Designing a helical minibinder against a WXG100 family protein

Target, a WXG100 family type VII secretion target: MAYDGINLDYGKILEVTTLMTNAHEQIVPTIENLRTRVNNLVDDGMVFQQSSEVIRNTYNNFDTSLKSAVKGIQDFADMFNSIKKNAEEFDAGIKNSLNQTK
Starting binder, an 80-residue minibinder: SSFSPELVEAFEYLFSLGSIGKKGGPEGELARALMKQVVDDMSDEQKDQLRSLIKILKELTKDYKDYQEAFDFIEDVLNN

This is the structural model for those sequences.
Amino acid sequence: MAYDGINLDYGKILEVTTLMTNAHEQIVPTIENLRTRVNNLVDDGMVFQQSSEVIRNTYNNFDTSLKSAVKGIQDFADMFNSIKKNAEEFDAGIKNSLNQTK
Amino acid sequence: SSFSPELVEAFEYLFSLGSIGKKGGPEGELARALMKQVVDDMSDEQKDQLRSLIKILKELTKDYKDYQEAFDFIEDVLNN
Repeated sequence: MAYDGINLDYGKILEVTTLMTNAHEQIVPTIENLRTRVNNLVDDGMVFQQSSEVIRNTYNNFDTSLKSAVKGIQDFADMFNSIKKNAEEFDAGIKNSLNQTK
Repeated sequence: SSFSPELVEAFEYLFSLGSIGKKGGPEGELARALMKQVVDDMSDEQKDQLRSLIKILKELTKDYKDYQEAFDFIEDVLNN
């Protein structure tokens, strides 16, 4: 749990939660479009031998490197899970404080 | 939930592309060219939303140099 130490104040928790909610609706489709277009451009570069073998090998190495990097990113998923856990714990803390009324 | 698997996968992809870009060399130059081609087709609103998200992700990962460097590369493509 590489990101158990992420510590957010209340203002940052609200900002992150709002931005991540908006990202799901507005940015994720943009990133998915980026992925699709990059994959298509890489595939075109590898299929159409309009370039030297060196350039085609560069596209192939890039594609292999990208697939390996995506497959190996556990810490990034842990970061998002840590953010989610902080937001859930903060909401629970607010609920408990209101119930205790001081 | 705000943090769907699709959201996580999307940002894992973005980070991976930035990581290749920051390494430089032929693959890094290709990563920059491909990302620039796609970014140039994005609307100003989409670019601003991505900039804002990258900024907060950098703040959340300020102690992790590899994340900072990958996000710096992506910001550089967005701004240049």

Every structure here is modelled, and every change in binding is a computer's prediction that no experiment has tested.

The target offers a largely helical surface. Its hydrophobic side chains, among them V16, L19, L41, F62, L66, F76 and F80, lie alongside polar and charged ones such as H24, T30 and R37. In the starting model, binder helix 1 lays L7, F11, L17 and I20 along this surface. Helix 2 adds L30 and L34 near target Y59 and F62, helix 3 brings L53, I56 and L60 to target V16 and its neighbors, and Y67 of helix 4 meets target F76 and M79. Each round below modifies the best design so far.

1. The substitutions are S2P, Y13E and Q37E. The complex between the target and this triple variant is predicted to bind far less tightly than the best design so far, which is kept. S2 had hydrogen-bonded to target T21, Y13 had packed on target R35 and L66, and Q37 on target L41. None of the three replacements is placed reliably. New negative charges beside L66 and L41 may be costly, but the three effects cannot be separated.

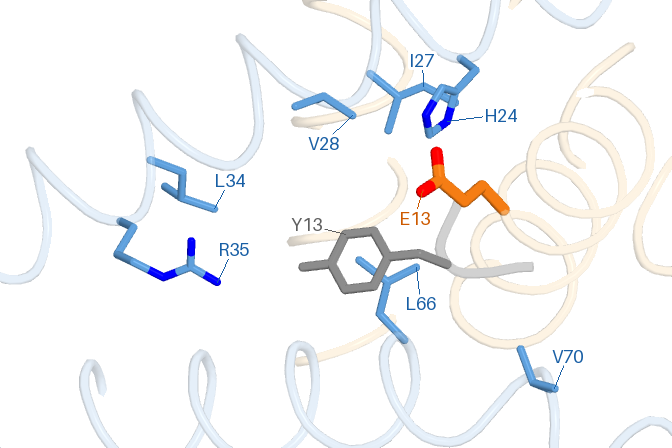
Close-up of Y13E, with the old side chain in gray, the new one in orange and target residues, including R35 and L66, in blue. Here and below, any dashes link polar atoms that lie close in one sampled model; the description keeps to bonds found in a majority of the models.

2. Next come F3W, I20Y and L57V. Predicted target affinity versus the best design so far: much lower, so the design stays unchanged. F3 had packed on target M20, I83 and K84, I20 on target F62, S65 and L66, and L57 on target F80. The model gives no dependable position for the new side chains. All three substitutions change side-chain size at packed positions, which probably disturbs the fit, though no single one can be blamed.

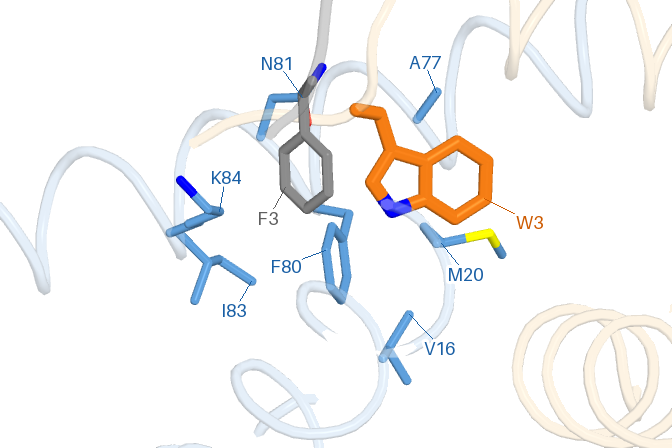
Close-up of F3W, with target M20, F80, I83 and K84 among the residues drawn.

3. What is modelled in this case is L30M, L53R and I56V, and together they appear to impair binding to the target severely. The earlier design is retained. L30 had packed on target T58, Y59 and F62, L53 on target L19 and I27, and I56 on target V16 and L19. The replacements have no trustworthy contacts. Placing the positive charge of R53 against L19 and I27 is a likely problem, but the other two substitutions may contribute.

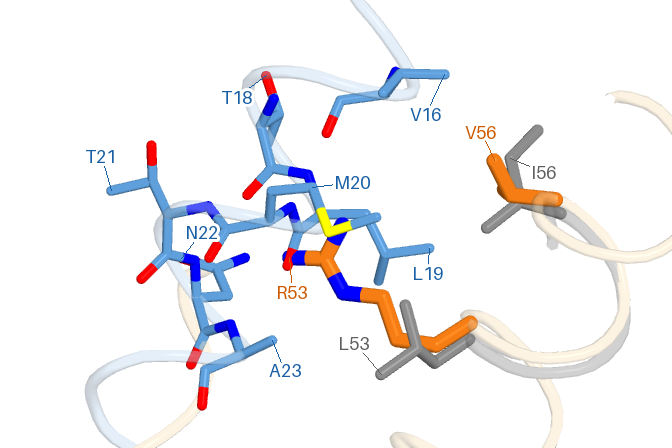
Close-up of L53R and I56V, laid onto the earlier design's pose, with target V16, L19 and M20 among the residues drawn.

4. It is through Y64H alone that the binder is modified, and its predicted affinity for the target holds steady. The substitution is not carried forward. Y64, in a loop, only grazes target Y3, and H64 makes no lasting contact. Q49 also loses its packing on target Q26. With so little contact at position 64 to begin with, there was probably little to lose.

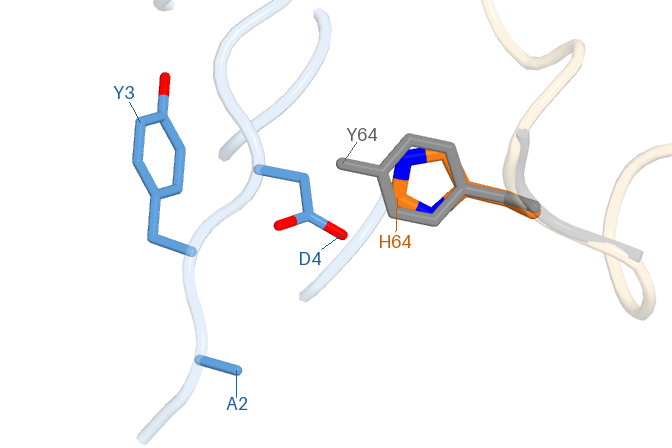
Close-up of Y64H, with target A2, Y3 and D4 drawn.

5. The single substitution is L30W, in helix 2. The complex between the target and the L30W variant is predicted to bind less tightly than the best design so far, which remains in place. W30 keeps the contacts of L30 with target T58, Y59 and F62 and adds M46. Elsewhere S1 gains hydrogen bonds to target E88 and F3 reaches F80, but V8 loses F80, S16 loses its hydrogen bond to the backbone of V70, and A31 loses F62. The larger side chain may gain its own contact at its neighbors' expense.

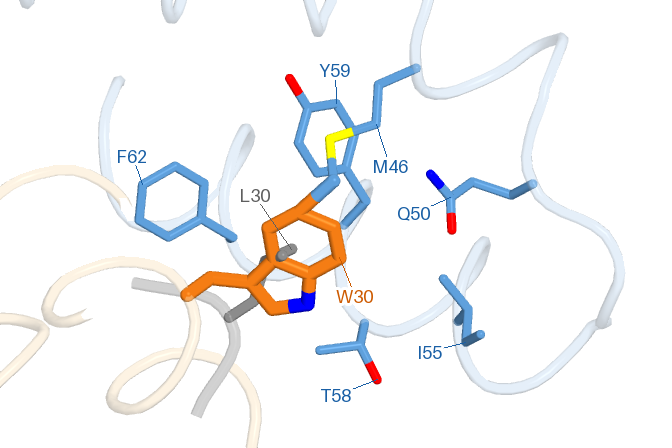
Close-up of L30W, with target M46, T58, Y59 and F62 among the residues drawn.

6. This round combines F3L, P26A and I56S. Predicted target affinity versus the best design so far: lower, and the design is left as it was. F3 had packed on target M20, I83 and K84, and I56 on target V16 and L19, while P26 was only marginally close to target T58. No replacement is positioned with confidence. Polar S56 is probably a poor partner for V16 and L19, but its share of the loss is unknown.

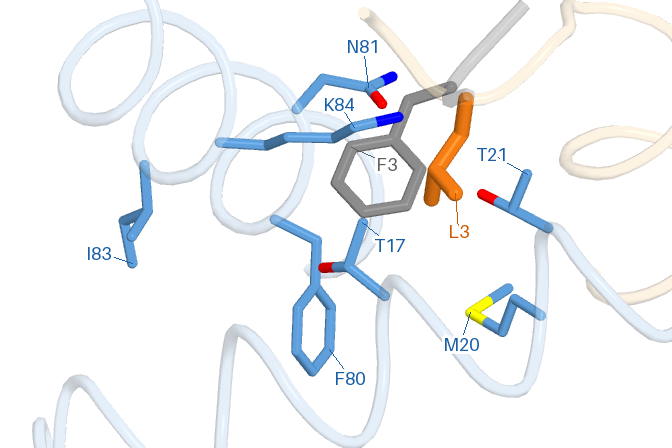
Close-up of F3L, with target M20, F80, I83 and K84 among the residues drawn.

7. What is modelled here is A10L, Y13N and Y67K, and the set appears to impair binding to the target severely. It is set aside. A10 had packed on target I31 and Y13 on target R35 and L66. Y67 had packed on target F76 and M79 and hydrogen-bonded to the backbone of F76. The new side chains cannot be placed reliably. Two aromatic rings are lost at once, a plausible cost, although A10L is not isolated from them.

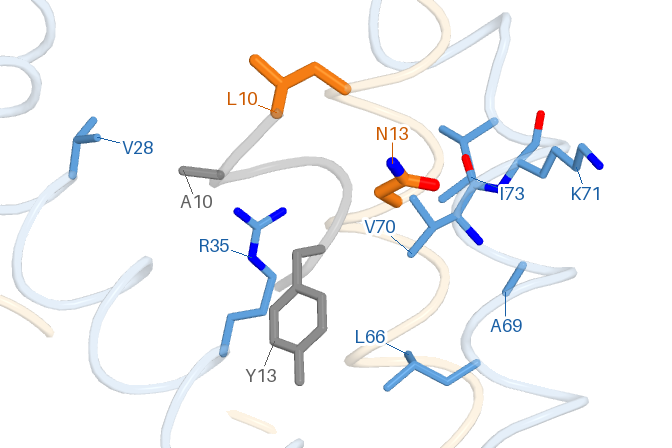
Close-up of A10L and Y13N, laid onto the earlier design's pose, with target R35, L66 and V70 among the residues drawn.

8. It is through M42P that the binder is modified, and its predicted affinity for the target falls. The best design so far keeps M42. This loop residue had packed on target T30, whereas P42 has no reliably modelled contact. Proline is smaller than methionine and more rigid, so it probably cannot replace that packing.

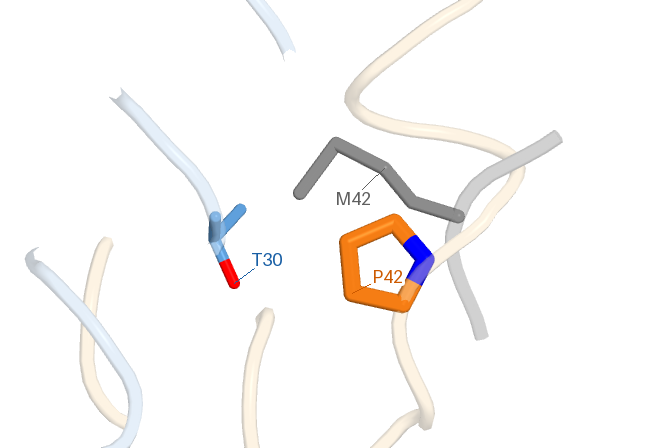
Close-up of M42P, with target T30 drawn.

9. The substitutions are S16T, L30W and V38I. The complex between the target and this triple variant is predicted to bind far more tightly than the best design so far, and it takes over that role. The binder shifts its pose. W30 now packs on target V38, L41, V42, V47, I55, T58, Y59 and F62 and hydrogen-bonds to Q50. T16 packs on target L34, replacing the contacts of S16 with A69 and V70, while I38 only brushes R37. F3 and V8 both gain target L19, and E12 gains A23. The large aromatic side chain of W30 plausibly helps in this pose, but L30W alone did not help in round 5, so the gain belongs to the combination.

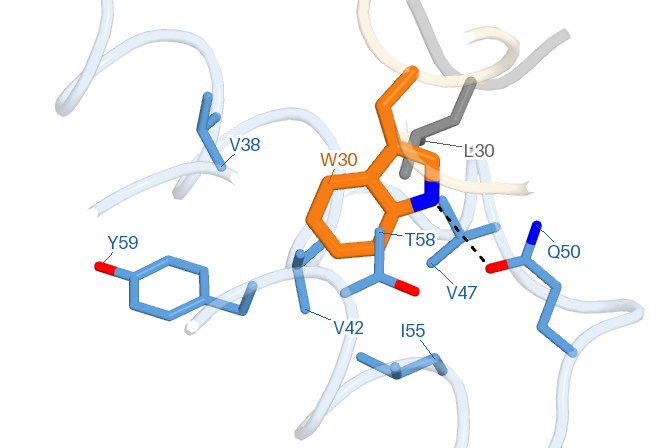
Close-up of L30W, with target V42, V47, Q50, I55, T58 and Y59 among the residues drawn.

10. One substitution is made to the new best design, L17Y in helix 1. Predicted target affinity versus the best design so far: much lower, so L17 stays. In the shifted pose L17 packs on target L34, and Y17 has no dependable placement. Tyrosine is larger and more polar than leucine, which probably suits this contact poorly.

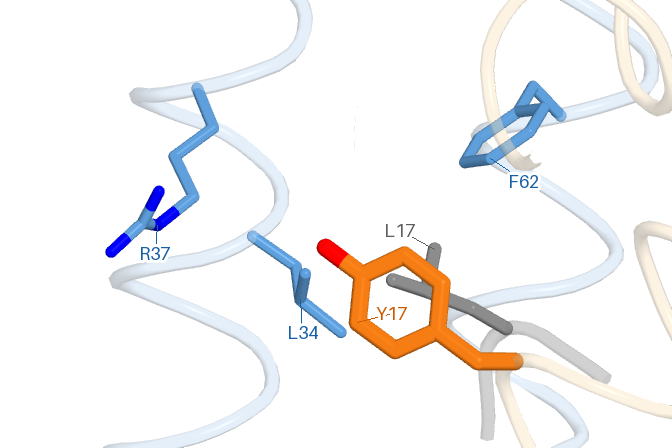
Close-up of L17Y, laid onto the earlier design's pose, with target L34, R37 and F62 drawn.

11. What is modelled in this case is D41E, and it appears to enhance binding to the target. The variant becomes the best design so far. In the shifted pose D41 has no lasting target contact, whereas E41 forms a salt bridge with target R37. The charge is unchanged, so the longer side chain probably makes the difference. T61 loses its packing on target M79, evidently a tolerable change.

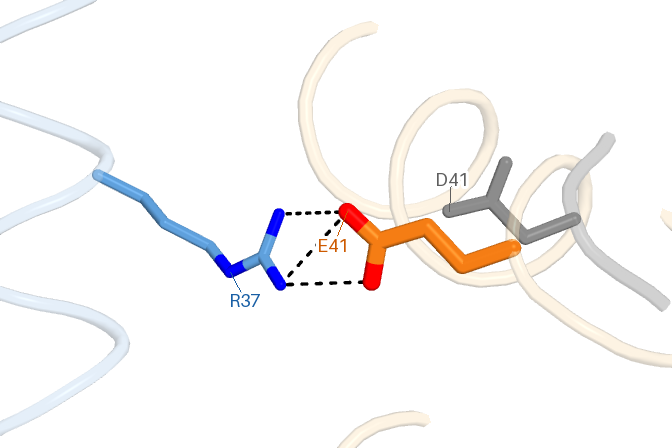
Close-up of D41E, with target R37 drawn.

12. It is through F3S, A33W and K55V that the binder is modified, and its predicted affinity for the target falls steeply. None is kept. F3 packs on target E15, V16 and L19, and its backbone hydrogen-bonds to E15. A33 and K55 have only slight contact, with target L41 and I6 respectively. The replacements are not confidently placed. Losing the aromatic ring of F3 may well matter, but the bulky W33 could also contribute.

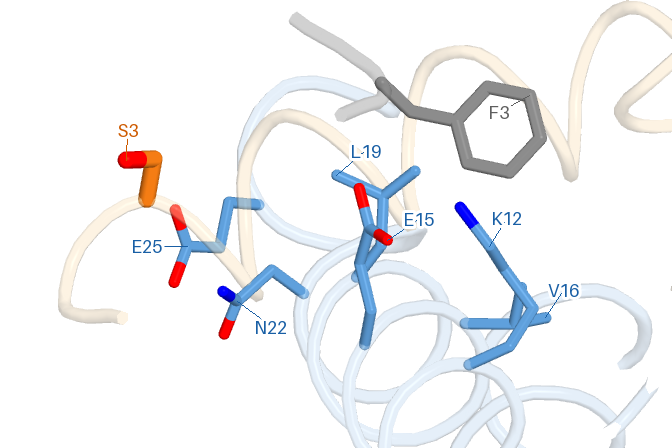
Close-up of F3S, laid onto the earlier design's pose, with target E15, V16 and L19 among the residues drawn.

13. This round brings V8K, Y13Q and I38V. The complex between the target and this variant is predicted to bind far less tightly than the best design so far, which carries on unchanged. V8 packs on target L19 and A23, I38 packs on R37, and Y13 packs on T30, N33 and L34 while hydrogen-bonding to N33. The new side chains have no reliable positions. A lysine charge against L19 and A23 is probably unfavorable, though the loss is shared among three substitutions.

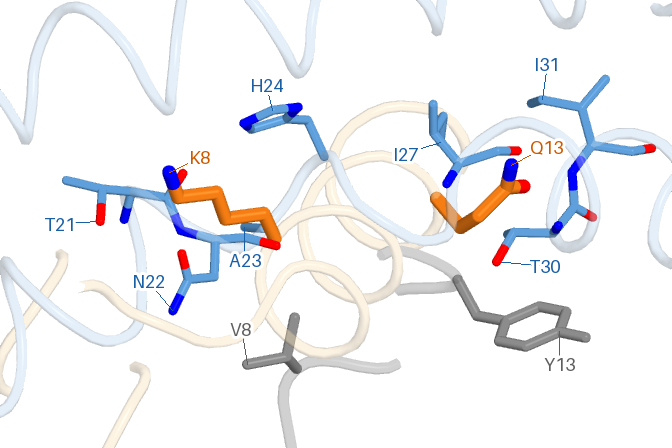
Close-up of Y13Q and V8K, laid onto the earlier design's pose, with target A23, T30 and I31 among the residues drawn.

14. The single substitution is Y67I, in helix 4. Predicted target affinity versus the best design so far: lower, and Y67 is retained. I67 still packs on target F76 and M79, as Y67 does. L34 gains target V38, but E12 loses its hydrogen bond to the backbone of H24. The missing aromatic ring may weaken the packing even though the same residues are touched.

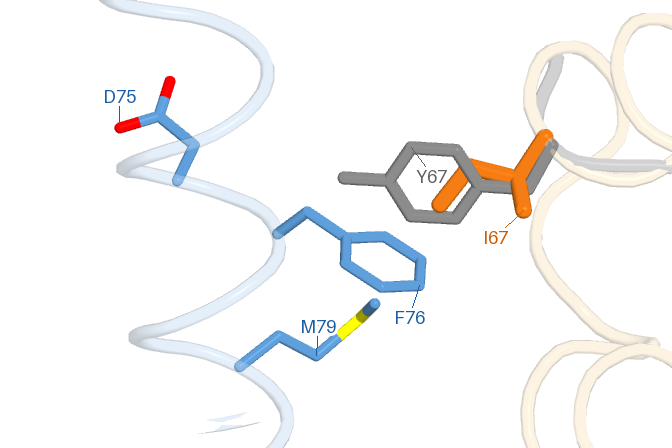
Close-up of Y67I, with target D75, F76 and M79 drawn.

15. What is modelled here is E9S, A33L and L57Y, and the trio appears to impair binding to the target severely. The best design so far is unchanged. Position 9 has no steady contact before or after. L33 gains packing on target L41, and Y57 keeps V16, M20, F76 and F80 while adding a hydrogen bond to the backbone of V16. Against this, S1 loses its backbone hydrogen bond to target K12, F11 loses A23, and E12 loses the backbone of H24. These contacts do not fully explain so large a drop.

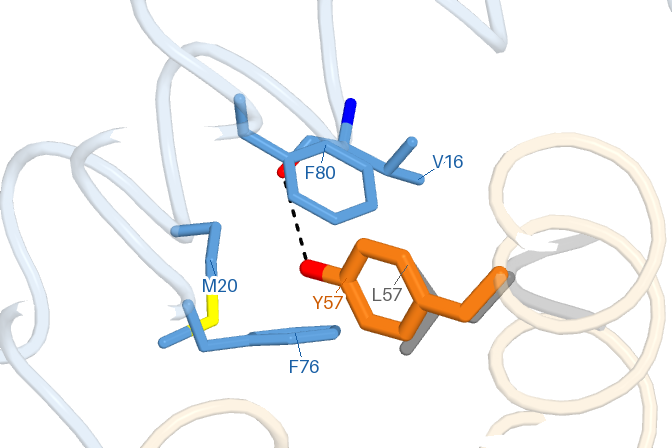
Close-up of L57Y, with target V16, M20, F76 and F80 drawn.

16. The binder is modified through E12P, L34M and I38T, and its predicted affinity for the target falls steeply. The substitutions are rejected. E12 hydrogen-bonds to the backbone of target H24, E25, Q26 and I27 and to T30. L34 packs on target R37, L41 and F62, and I38 on R37. No replacement has a trustworthy position. Proline lacks the carboxylate of E12, so that network is probably lost, but the other two substitutions also change contacting residues.

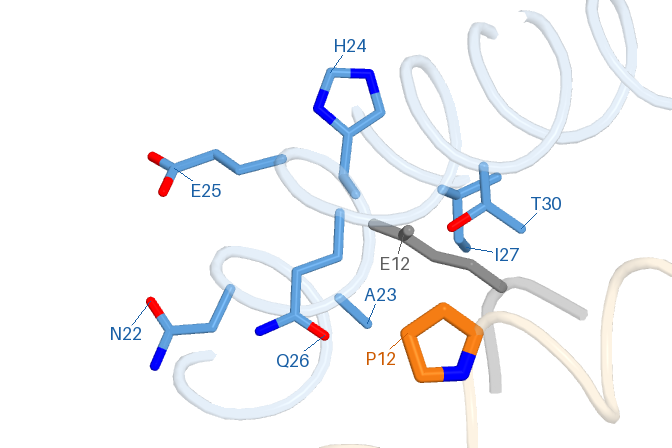
Close-up of E12P, with target H24, E25, Q26, I27 and T30 among the residues drawn.

The best design overall is the one from round 11. It differs from the start by S16T, L30W, V38I and D41E, and its predicted binding is far stronger.

Final binder: SSFSPELVEAFEYLFTLGSIGKKGGPEGEWARALMKQIVDEMSDEQKDQLRSLIKILKELTKDYKDYQEAFDFIEDVLNN

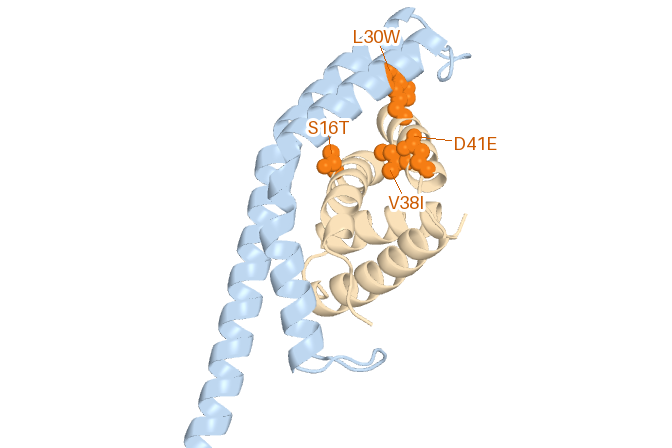
The whole final complex, with the target in pale blue, the binder in pale orange and the side chains that differ from the start as orange spheres.

What the predictions favor is a binder that covers the target's hydrophobic surface with well-fitted nonpolar side chains and places polar groups where they have partners. In helix 2, a large aromatic at position 30 suits the pocket around target V42, V47, I55, Y59 and F62, but only in the company of T16 and I38 has it been predicted to help. At position 41, an acidic side chain long enough to reach target R37 is favored, and this is among the clearest lessons because D41E was tested alone.

In helix 1, L17 is best left as leucine against target L34. Y13 and E12 also look worth keeping, one for its aromatic packing and the other for its hydrogen bonds near target H24 to T30, though both were changed only alongside other residues. The same caution applies to F3, where tryptophan, leucine and serine all appeared in weaker combinations, and to the nonpolar residues L53, I56 and L57 in helix 3.

Y67 favors an aromatic against target F76 and M79, since isoleucine alone was predicted to be weaker. M42 is preferable to proline, while position 64 tolerated histidine in the starting pose. The changes to treat most warily are charges set against nonpolar target residues, prolines at contacting positions, and new bulk where the packing is already close. A substitution should also be judged in its setting, as L30W shows: the same side chain can be predicted to hurt in one pose and to belong to a much better design in another.